Substitutions in a nanobody modelled against a Flavobacterium DKNYY family protein

The binder, a 118-residue nanobody, covered a surface made of several β-strands and neighbouring loops, where aromatic and aliphatic side chains lay among polar and charged ones. This surface belonged to a DKNYY family protein from an unclassified Flavobacterium, and the sequence used may be a single domain of it. None of the binders was made or assayed, and all structures and binding effects were computed.

Target sequence: MKYITILVFLFGLNMFAQDSIVMKQSKSVMFSNWYVFYADSTFKHYFQTDDGQMWFGVGNYEDKGRKRILKFKDPDLNFKWIVKAHYESNFERILTRKKSRFKSKDYYHTSRRKFVYFEPVKKQ

Starting binder: EVQLVESGGGLVQAGGSLRLSCAASGSTLSDNFNRWYRQAPGKQRELVASIDFSGDTEYVDSVKGRFTISRDNAENTLYLQMNSLKPEDTAVYYCWDFKITEEPEFYWGQGTQVTVSS

A model of the two together, with the target as the first chain:
Amino acid sequence: MKYITILVFLFGLNMFAQDSIVMKQSKSVMFSNWYVFYADSTFKHYFQTDDGQMWFGVGNYEDKGRKRILKFKDPDLNFKWIVKAHYESNFERILTRKKSRFKSKDYYHTSRRKFVYFEPVKKQ
Amino acid sequence: EVQLVESGGGLVQAGGSLRLSCAASGSTLSDNFNRWYRQAPGKQRELVASIDFSGDTEYVDSVKGRFTISRDNAENTLYLQMNSLKPEDTAVYYCWDFKITEEPEFYWGQGTQVTVSS
Repeated sequence: MKYITILVFLFGLNMFAQDSIVMKQSKSVMFSNWYVFYADSTFKHYFQTDDGQMWFGVGNYEDKGRKRILKFKDPDLNFKWIVKAHYESNFERILTRKKSRFKSKDYYHTSRRKFVYFEPVKKQ
Repeated sequence: EVQLVESGGGLVQAGGSLRLSCAASGSTLSDNFNRWYRQAPGKQRELVASIDFSGDTEYVDSVKGRFTISRDNAENTLYLQMNSLKPEDTAVYYCWDFKITEEPEFYWGQGTQVTVSS
């Protein structure tokens, strides 16, 4: 009896819907601030300013209970967006899970409140 | 291909009103952040108003109370209702569309001229 093994490599389509979670700062209309978390424990971070510039960072995260600990890598200056100065002062961040949201320090001073929240984006 | 087409600009007397429209194709505005920017001659482009995918809005102080950003999801069209216009509102107004994704892209319209005479 011969056994045939079919390997199905679905890159992007199936994994895209389940592969990443996009979390954006709530109540952020004059700017955009969001994380993209991947199942391999990597993340991307984007901050879009009100003048249209984009800040970009990448790194790895680790979950410890309700906390997600982000460690940013040094910026790659070959990226389209210039992010170095803003990430060097905050290269480790802690997000605290609150149901479907993350509670975070306001690292960019976007509000007068001590903490801000990140919520999932419904469509990818 | 995303396309944004602004219309509704023109010449208006101070104190008057205009409604700008931005019709979108190739993008679903209700999934995105949308903004109106403006650029006066010799000045940098500045944010005027923003609406997020939840429908929440915010405005720069100089237009707050006079301008209203809105979105018609069925028509896939962004609007800027401009009331109590002042000469300093004279600028080219740009529609802007931005999707929060893993690989973000943003698009500009070509602009529509608004001229407010005294």

Residues were numbered sequentially along each chain, not by an antibody scheme. Target residues are labelled as such, and all others are the binder's. Each mutant was built on the running best, initially the starting binder, and compared with it.

The first mutant was R35G+I100M. R35 in CDR1 had grazed target residues 29–32 and 48–50, while I100 in CDR3 lay against target K24 and W34. Its predicted affinity came out far behind the running best. No reliable bound arrangement emerged. Glycine may have left a cavity, or flexible methionine may have fitted less well than branched isoleucine, but the effects could not be separated.

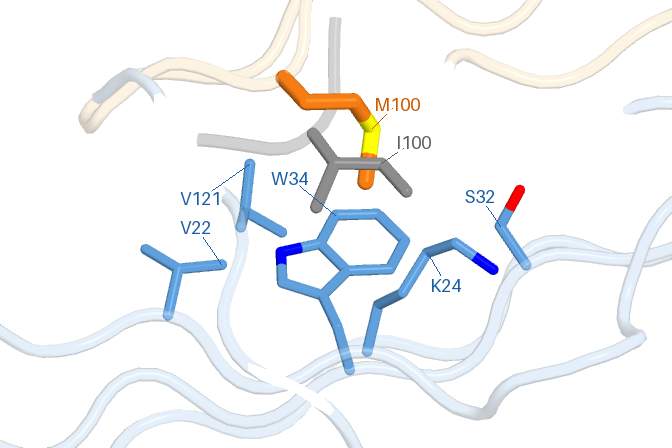
I100M overlaid on the earlier pose near target K24, S32 and W34, with the old side chain gray, the new one orange and target residues blue. In every panel, a dashed line is a polar contact in that particular model; some don't hold up in repeat predictions, and the text doesn't count them.

In S54D+T101S, the original S54 of CDR2 had no stable contact, and T101 of CDR3 hydrogen-bonded through its backbone to target W34. With both substitutions present, the modelled hold on the target tightened, and this mutant became the running best. D54 found no steady partner and S101 kept the backbone bond, while I100 gained target S32 and F106 gained target W81. CDR3 may have settled more closely, although neither substitution could be credited alone.

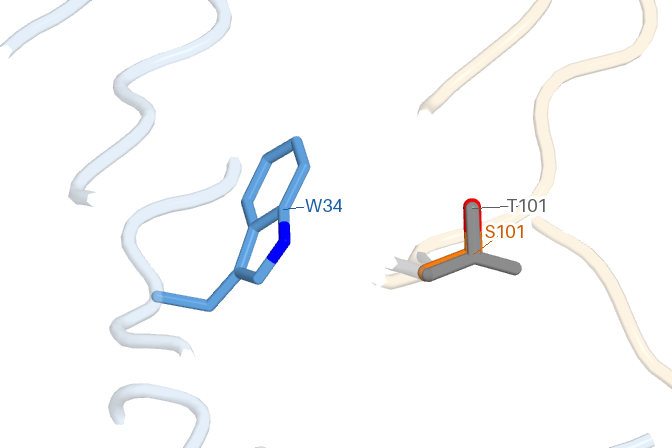
T101S beside target W34.

F106V replaced the CDR3 ring that rested on target W81. It was expected to weaken the complex. Valine only brushed target Q48 and M54, I100 left target S32, and R35 lost a hydrogen bond to the backbone of target T49. Valine was probably too short to reach the tryptophan and support the loop.

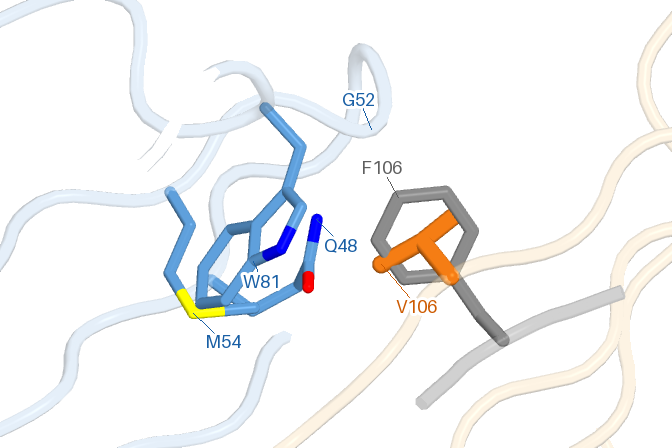
F106V with target Q48, M54 and W81.

D52N altered a CDR2 aspartate at the fringe of target S28 and V29. Checked in silico, it looked like a wash and was not retained. Asparagine bonded to the backbone of target S28 and met target V29, and F33 gained target S28. However, F33, K99 and F106 lost target K24, Q124 and W81 respectively, and D54 lay near the like-charged target E119. Gains and losses apparently cancelled.

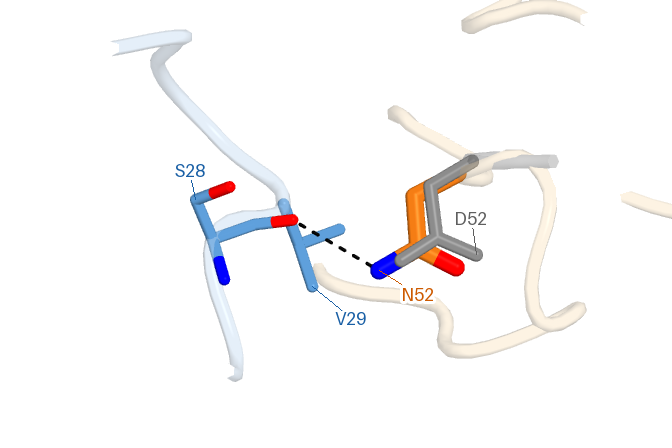
D52N beside target S28 and V29.

D31G removed a CDR1 side chain that scarcely reached target Q124. The prediction flagged a possible loss of affinity. Glycine made no steady contact, F33 left target V29, K99 left target Q124, and the R35 bond to target T49 disappeared. Added backbone freedom may have unsettled CDR1.

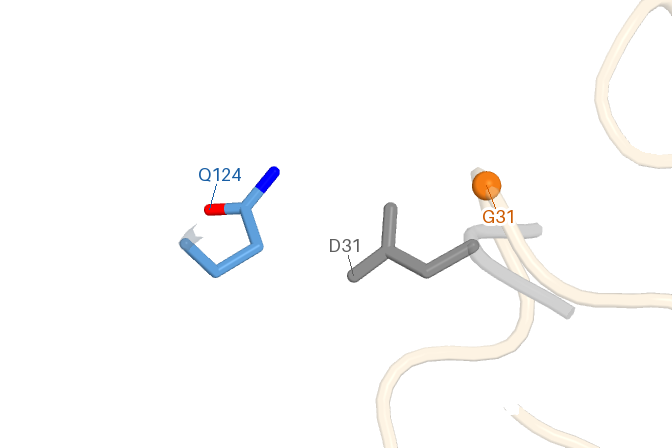
D31G near target Q124.

E102F replaced a CDR3 glutamate that hydrogen-bonded to target S20, lay against target V36, formed a salt bridge with target K123 and bonded through its backbone to target Y46. Here predicted binding fell sharply. The mutant could not be placed with confidence, plausibly because a phenyl ring could supply neither the charge nor the hydrogen-bonding oxygens of the carboxylate.

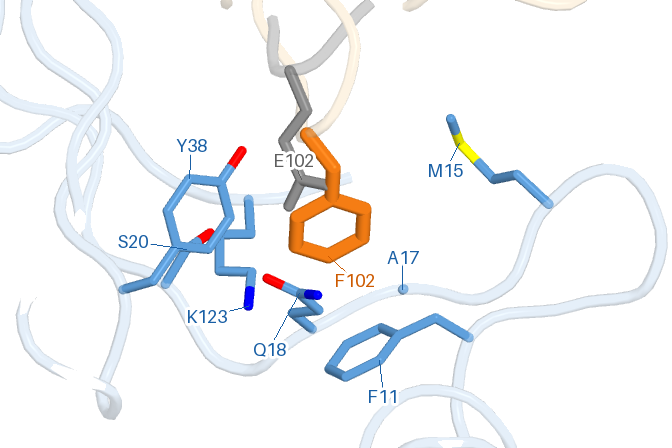
E102F with target residues including S20, Y38 and K123.

P104E changed the CDR3 proline nestled among target W34, Y46 and M54. Its computed affinity came out far behind the running best. No dependable pose was found. Glutamate would have brought a charge into a largely hydrophobic site and removed the ring that restrained the loop.

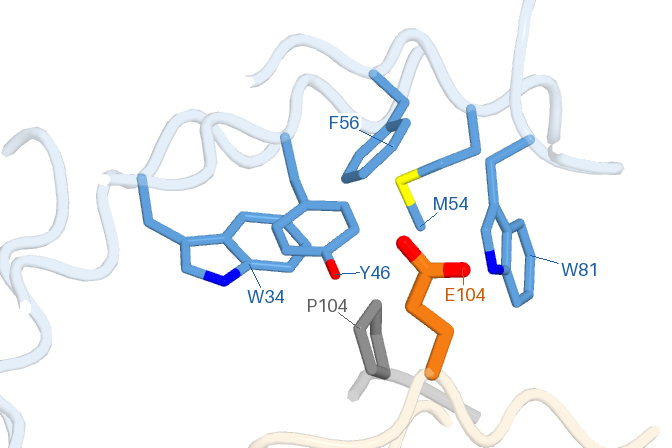
P104E overlaid on the earlier pose among target W34, Y46 and M54.

F98Y+S101N altered two CDR3 residues: F98, which contacted target W34, Q48 and M54, and S101, with its backbone bond to target W34. With this pair present, the predicted hold loosened greatly. The binding mode was left unresolved. A tyrosine hydroxyl might have lacked room or a partner, though asparagine could also have been responsible.

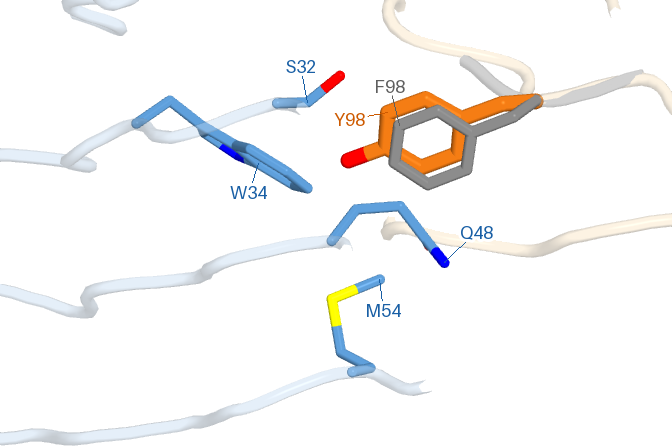
F98Y overlaid on the earlier pose near target W34, Q48 and M54.

F106Y added a hydroxyl to the ring lying on target W81. It was expected to leave the complex essentially unchanged and was not kept. Tyrosine preserved that contact, although K99 lost target Q124. Taken with the valine mutant, this suggested that a large aromatic ring mattered here and that a hydroxyl was tolerated.

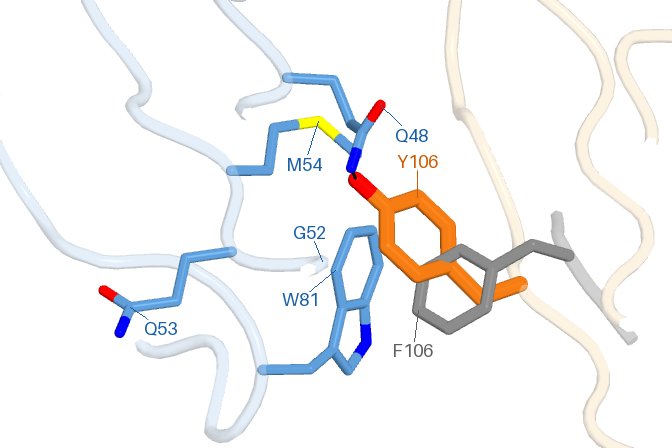
F106Y with target Q48, M54 and W81.

D56L exchanged a CDR2 aspartate that had only glancing contact with target V29. In silico, the change looked neutral, and the running best stood. Leucine came no more firmly against the valine, and K99 lost target Q124. The position seemed too peripheral for added hydrophobicity to help.

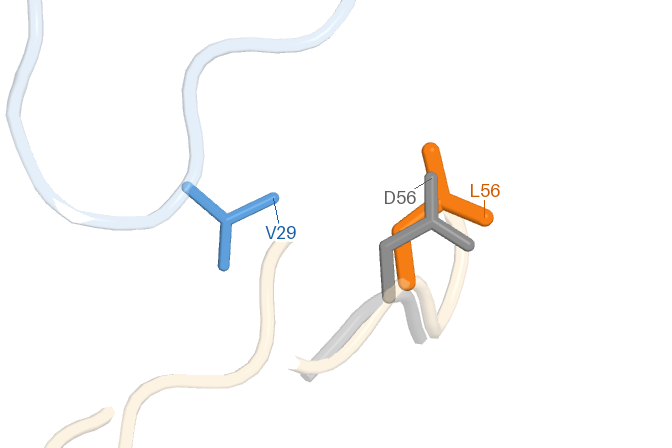
D56L near target V29.

F98W+S101V again changed the ring against target W34, Q48 and M54 together with the serine bonded by its backbone to target W34. The calculation flagged a possible large loss of affinity. No credible complex was obtained. Both enlargements of F98 were consistent with a snug site, but each had been accompanied by a substitution at 101.

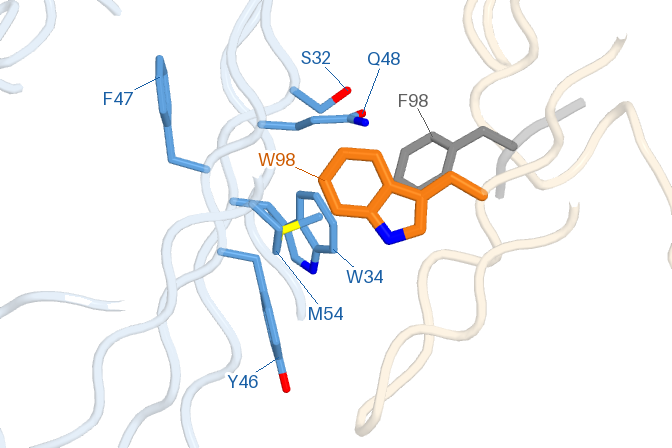
F98W among target W34, Y46, Q48 and M54.

E102P replaced the glutamate that engaged target S20, V36, Y46 and K123. Here modelled binding dropped steeply. The binder's placement was uncertain. Like phenylalanine, proline lacked the carboxylate, which was the simplest shared explanation, and it also had no backbone NH to donate a hydrogen bond.

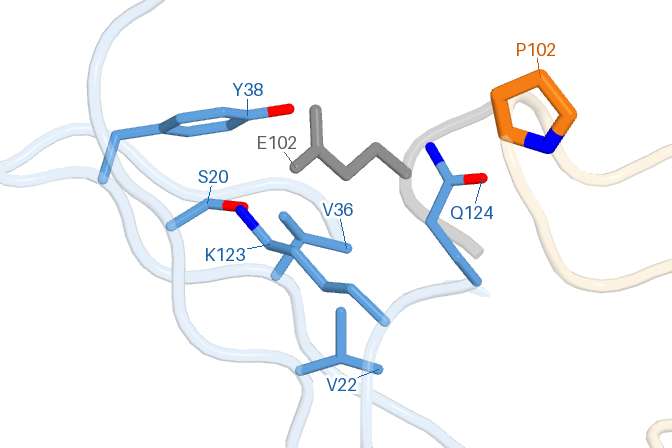
E102P overlaid on the earlier pose near target S20, V36 and K123.

F53S shortened a CDR2 side chain that leaned on target K24. Its predicted affinity came out ahead, making it the running best. Serine hardly reached the lysine and F33 lost it too, whereas D52 now lay against target V29. The contacts did not fully explain the gain, but removing the ring may have let CDR2 approach the target loop.

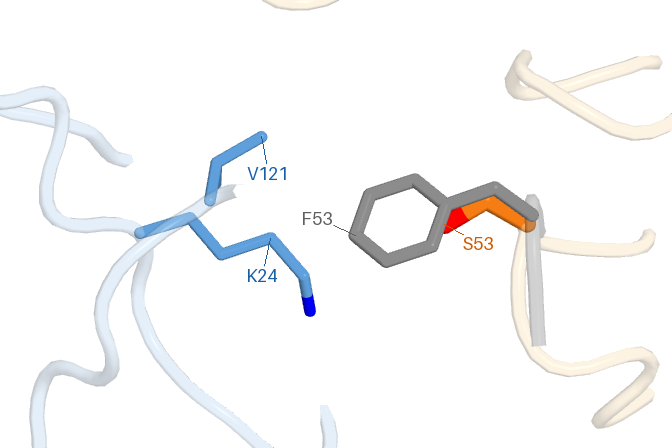
F53S near target K24 and V121.

E58Y changed a CDR2 glutamate lying along target V29 and M30. With tyrosine present, the computed hold loosened. Both contacts survived, but R35 traded its bond to target T49 for one to target S32. In the framework, Y37 lost its bond to the backbone of target D50, and L47 left target M30. The bulkier ring may have displaced this side of the interface.

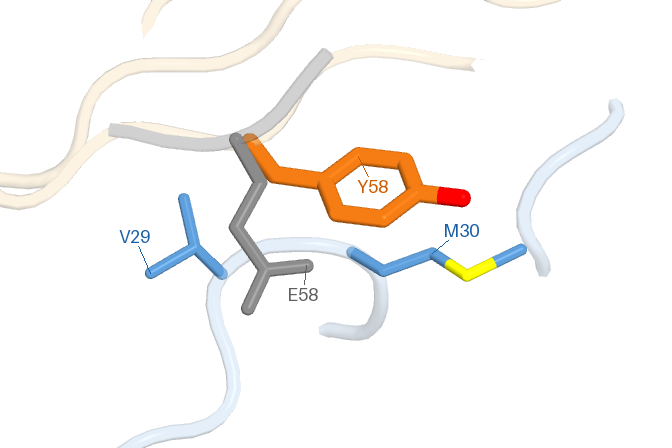
E58Y against target V29 and M30.

D31R+F33W altered CDR1, where D31 skimmed target Q124 and F33 rested on target V29. The pair was expected to weaken the complex greatly. Arginine did reach target Q124, tryptophan spread over target S28, V29, F31 and S32, and R35 bonded to target S32. Yet the R35 and Y37 bonds to the backbone of target T49 and D50 were lost, as was F98's contact with target Q48. The added bulk seemed to have bought local contact at the expense of the overall fit.

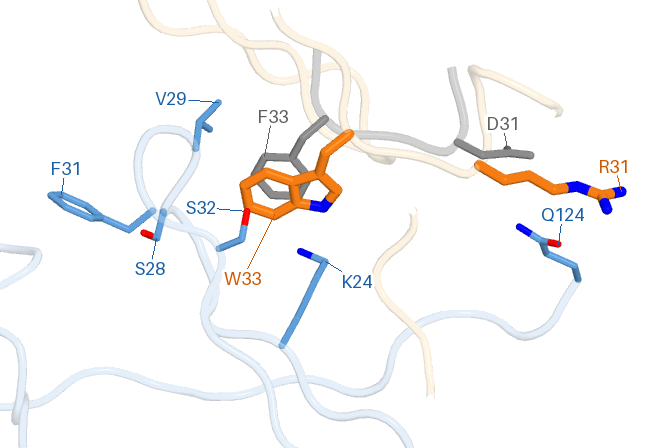
D31R+F33W with target S28, V29, F31, S32 and Q124.

In I51H+S101R, the original I51 of CDR2 made marginal contact with target V29, and S101 held the backbone bond to target W34. Checked in silico, the mutant looked like a downgrade. Histidine had no lasting contact, while arginine kept the backbone bond. F33 moved from target V29 to K24, F98 lost target Q48, and I100 lost target S32. Either substitution might have shifted the loops, although position 101 could evidently accommodate a long side chain.

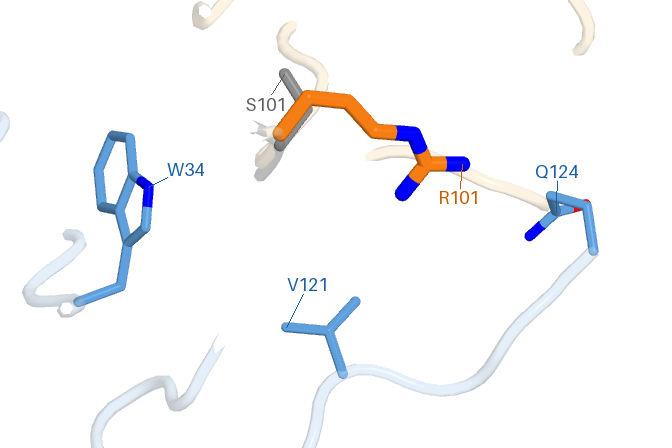
S101R with target W34, V121 and Q124.

D31L+P104F replaced the aspartate at the edge of target Q124 and the proline now surrounded by target W34, Y46, M54 and W81. It was flagged for a possible large drop in predicted affinity. No trustworthy pose resulted. Alongside P104E, this hinted that proline's compact shape mattered beyond its hydrophobicity, although D31L may have contributed.

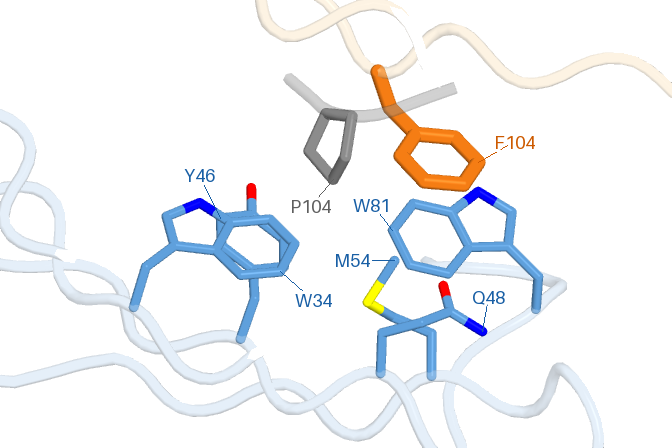
P104F overlaid on the earlier pose among target W34, Y46, M54 and W81.

D52N was then made in the background containing S53, where D52 lay against target V29. Here it raised predicted binding and became the running best. Asparagine kept that contact and bonded to the backbone of target S28, as an amide can by donating a hydrogen. F33 gained target S28 and S32, and D54 formed a salt bridge with target K24. The earlier, neutral D52N mutant differed only in retaining F53, so removing that ring may have opened the lysine to D54.

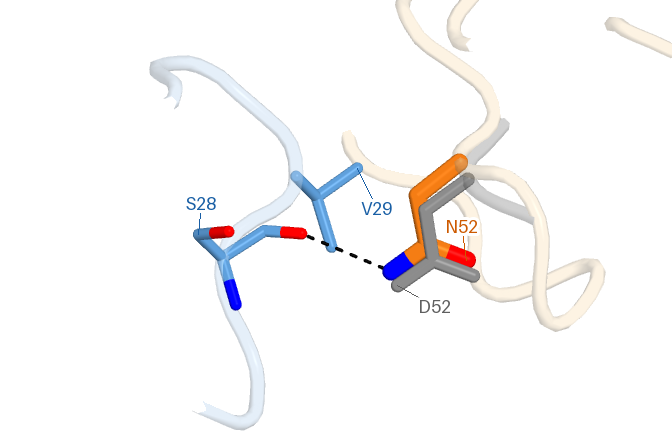
D52N with target S28 and V29.

The best design overall thus carried D52N+F53S+S54D+T101S. It was predicted to bind far better than the starting binder, although its interface was modelled with only moderate confidence.

Final binder: EVQLVESGGGLVQAGGSLRLSCAASGSTLSDNFNRWYRQAPGKQRELVASINSDGDTEYVDSVKGRFTISRDNAENTLYLQMNSLKPEDTAVYYCWDFKISEEPEFYWGQGTQVTVSS

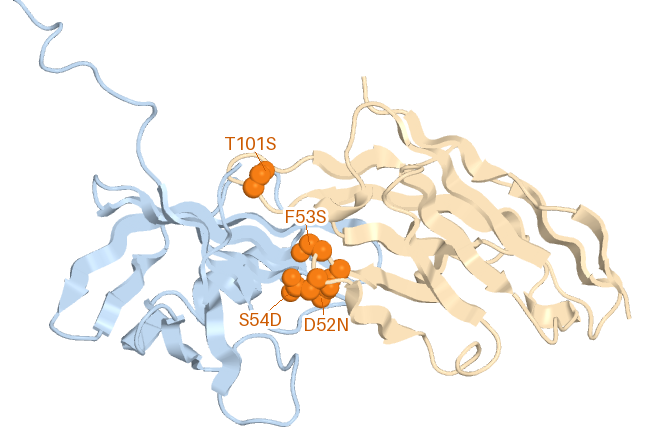
The whole final complex, with the target pale blue, the binder pale orange and side chains differing from the start shown as orange spheres.

The predictions favored a CDR3 fitted closely to the strands around target W34. This meant proline at 104 against target W34, Y46 and M54, glutamate at 102 facing target S20 and K123, and phenylalanine or tyrosine at 106 near target M54 and W81. F98 and I100 appeared worth retaining, though neither was changed alone. Position 101 bonded through its backbone, and the salt bridge from E103 to target K44 persisted but was never probed.

Along target S28–M30, the predictions favored an amide at 52 combined with a small serine at 53, with D54 placed to meet target K24 despite the nearby target E119. They also favored preserving the R35 and Y37 hydrogen bonds to the backbone of target T49 and D50, one or both of which vanished in several weaker mutants. They disfavored glycine at 31, tyrosine at 58, valine at 106, paired enlargement of 31 and 33, and every replacement tried for E102 or P104.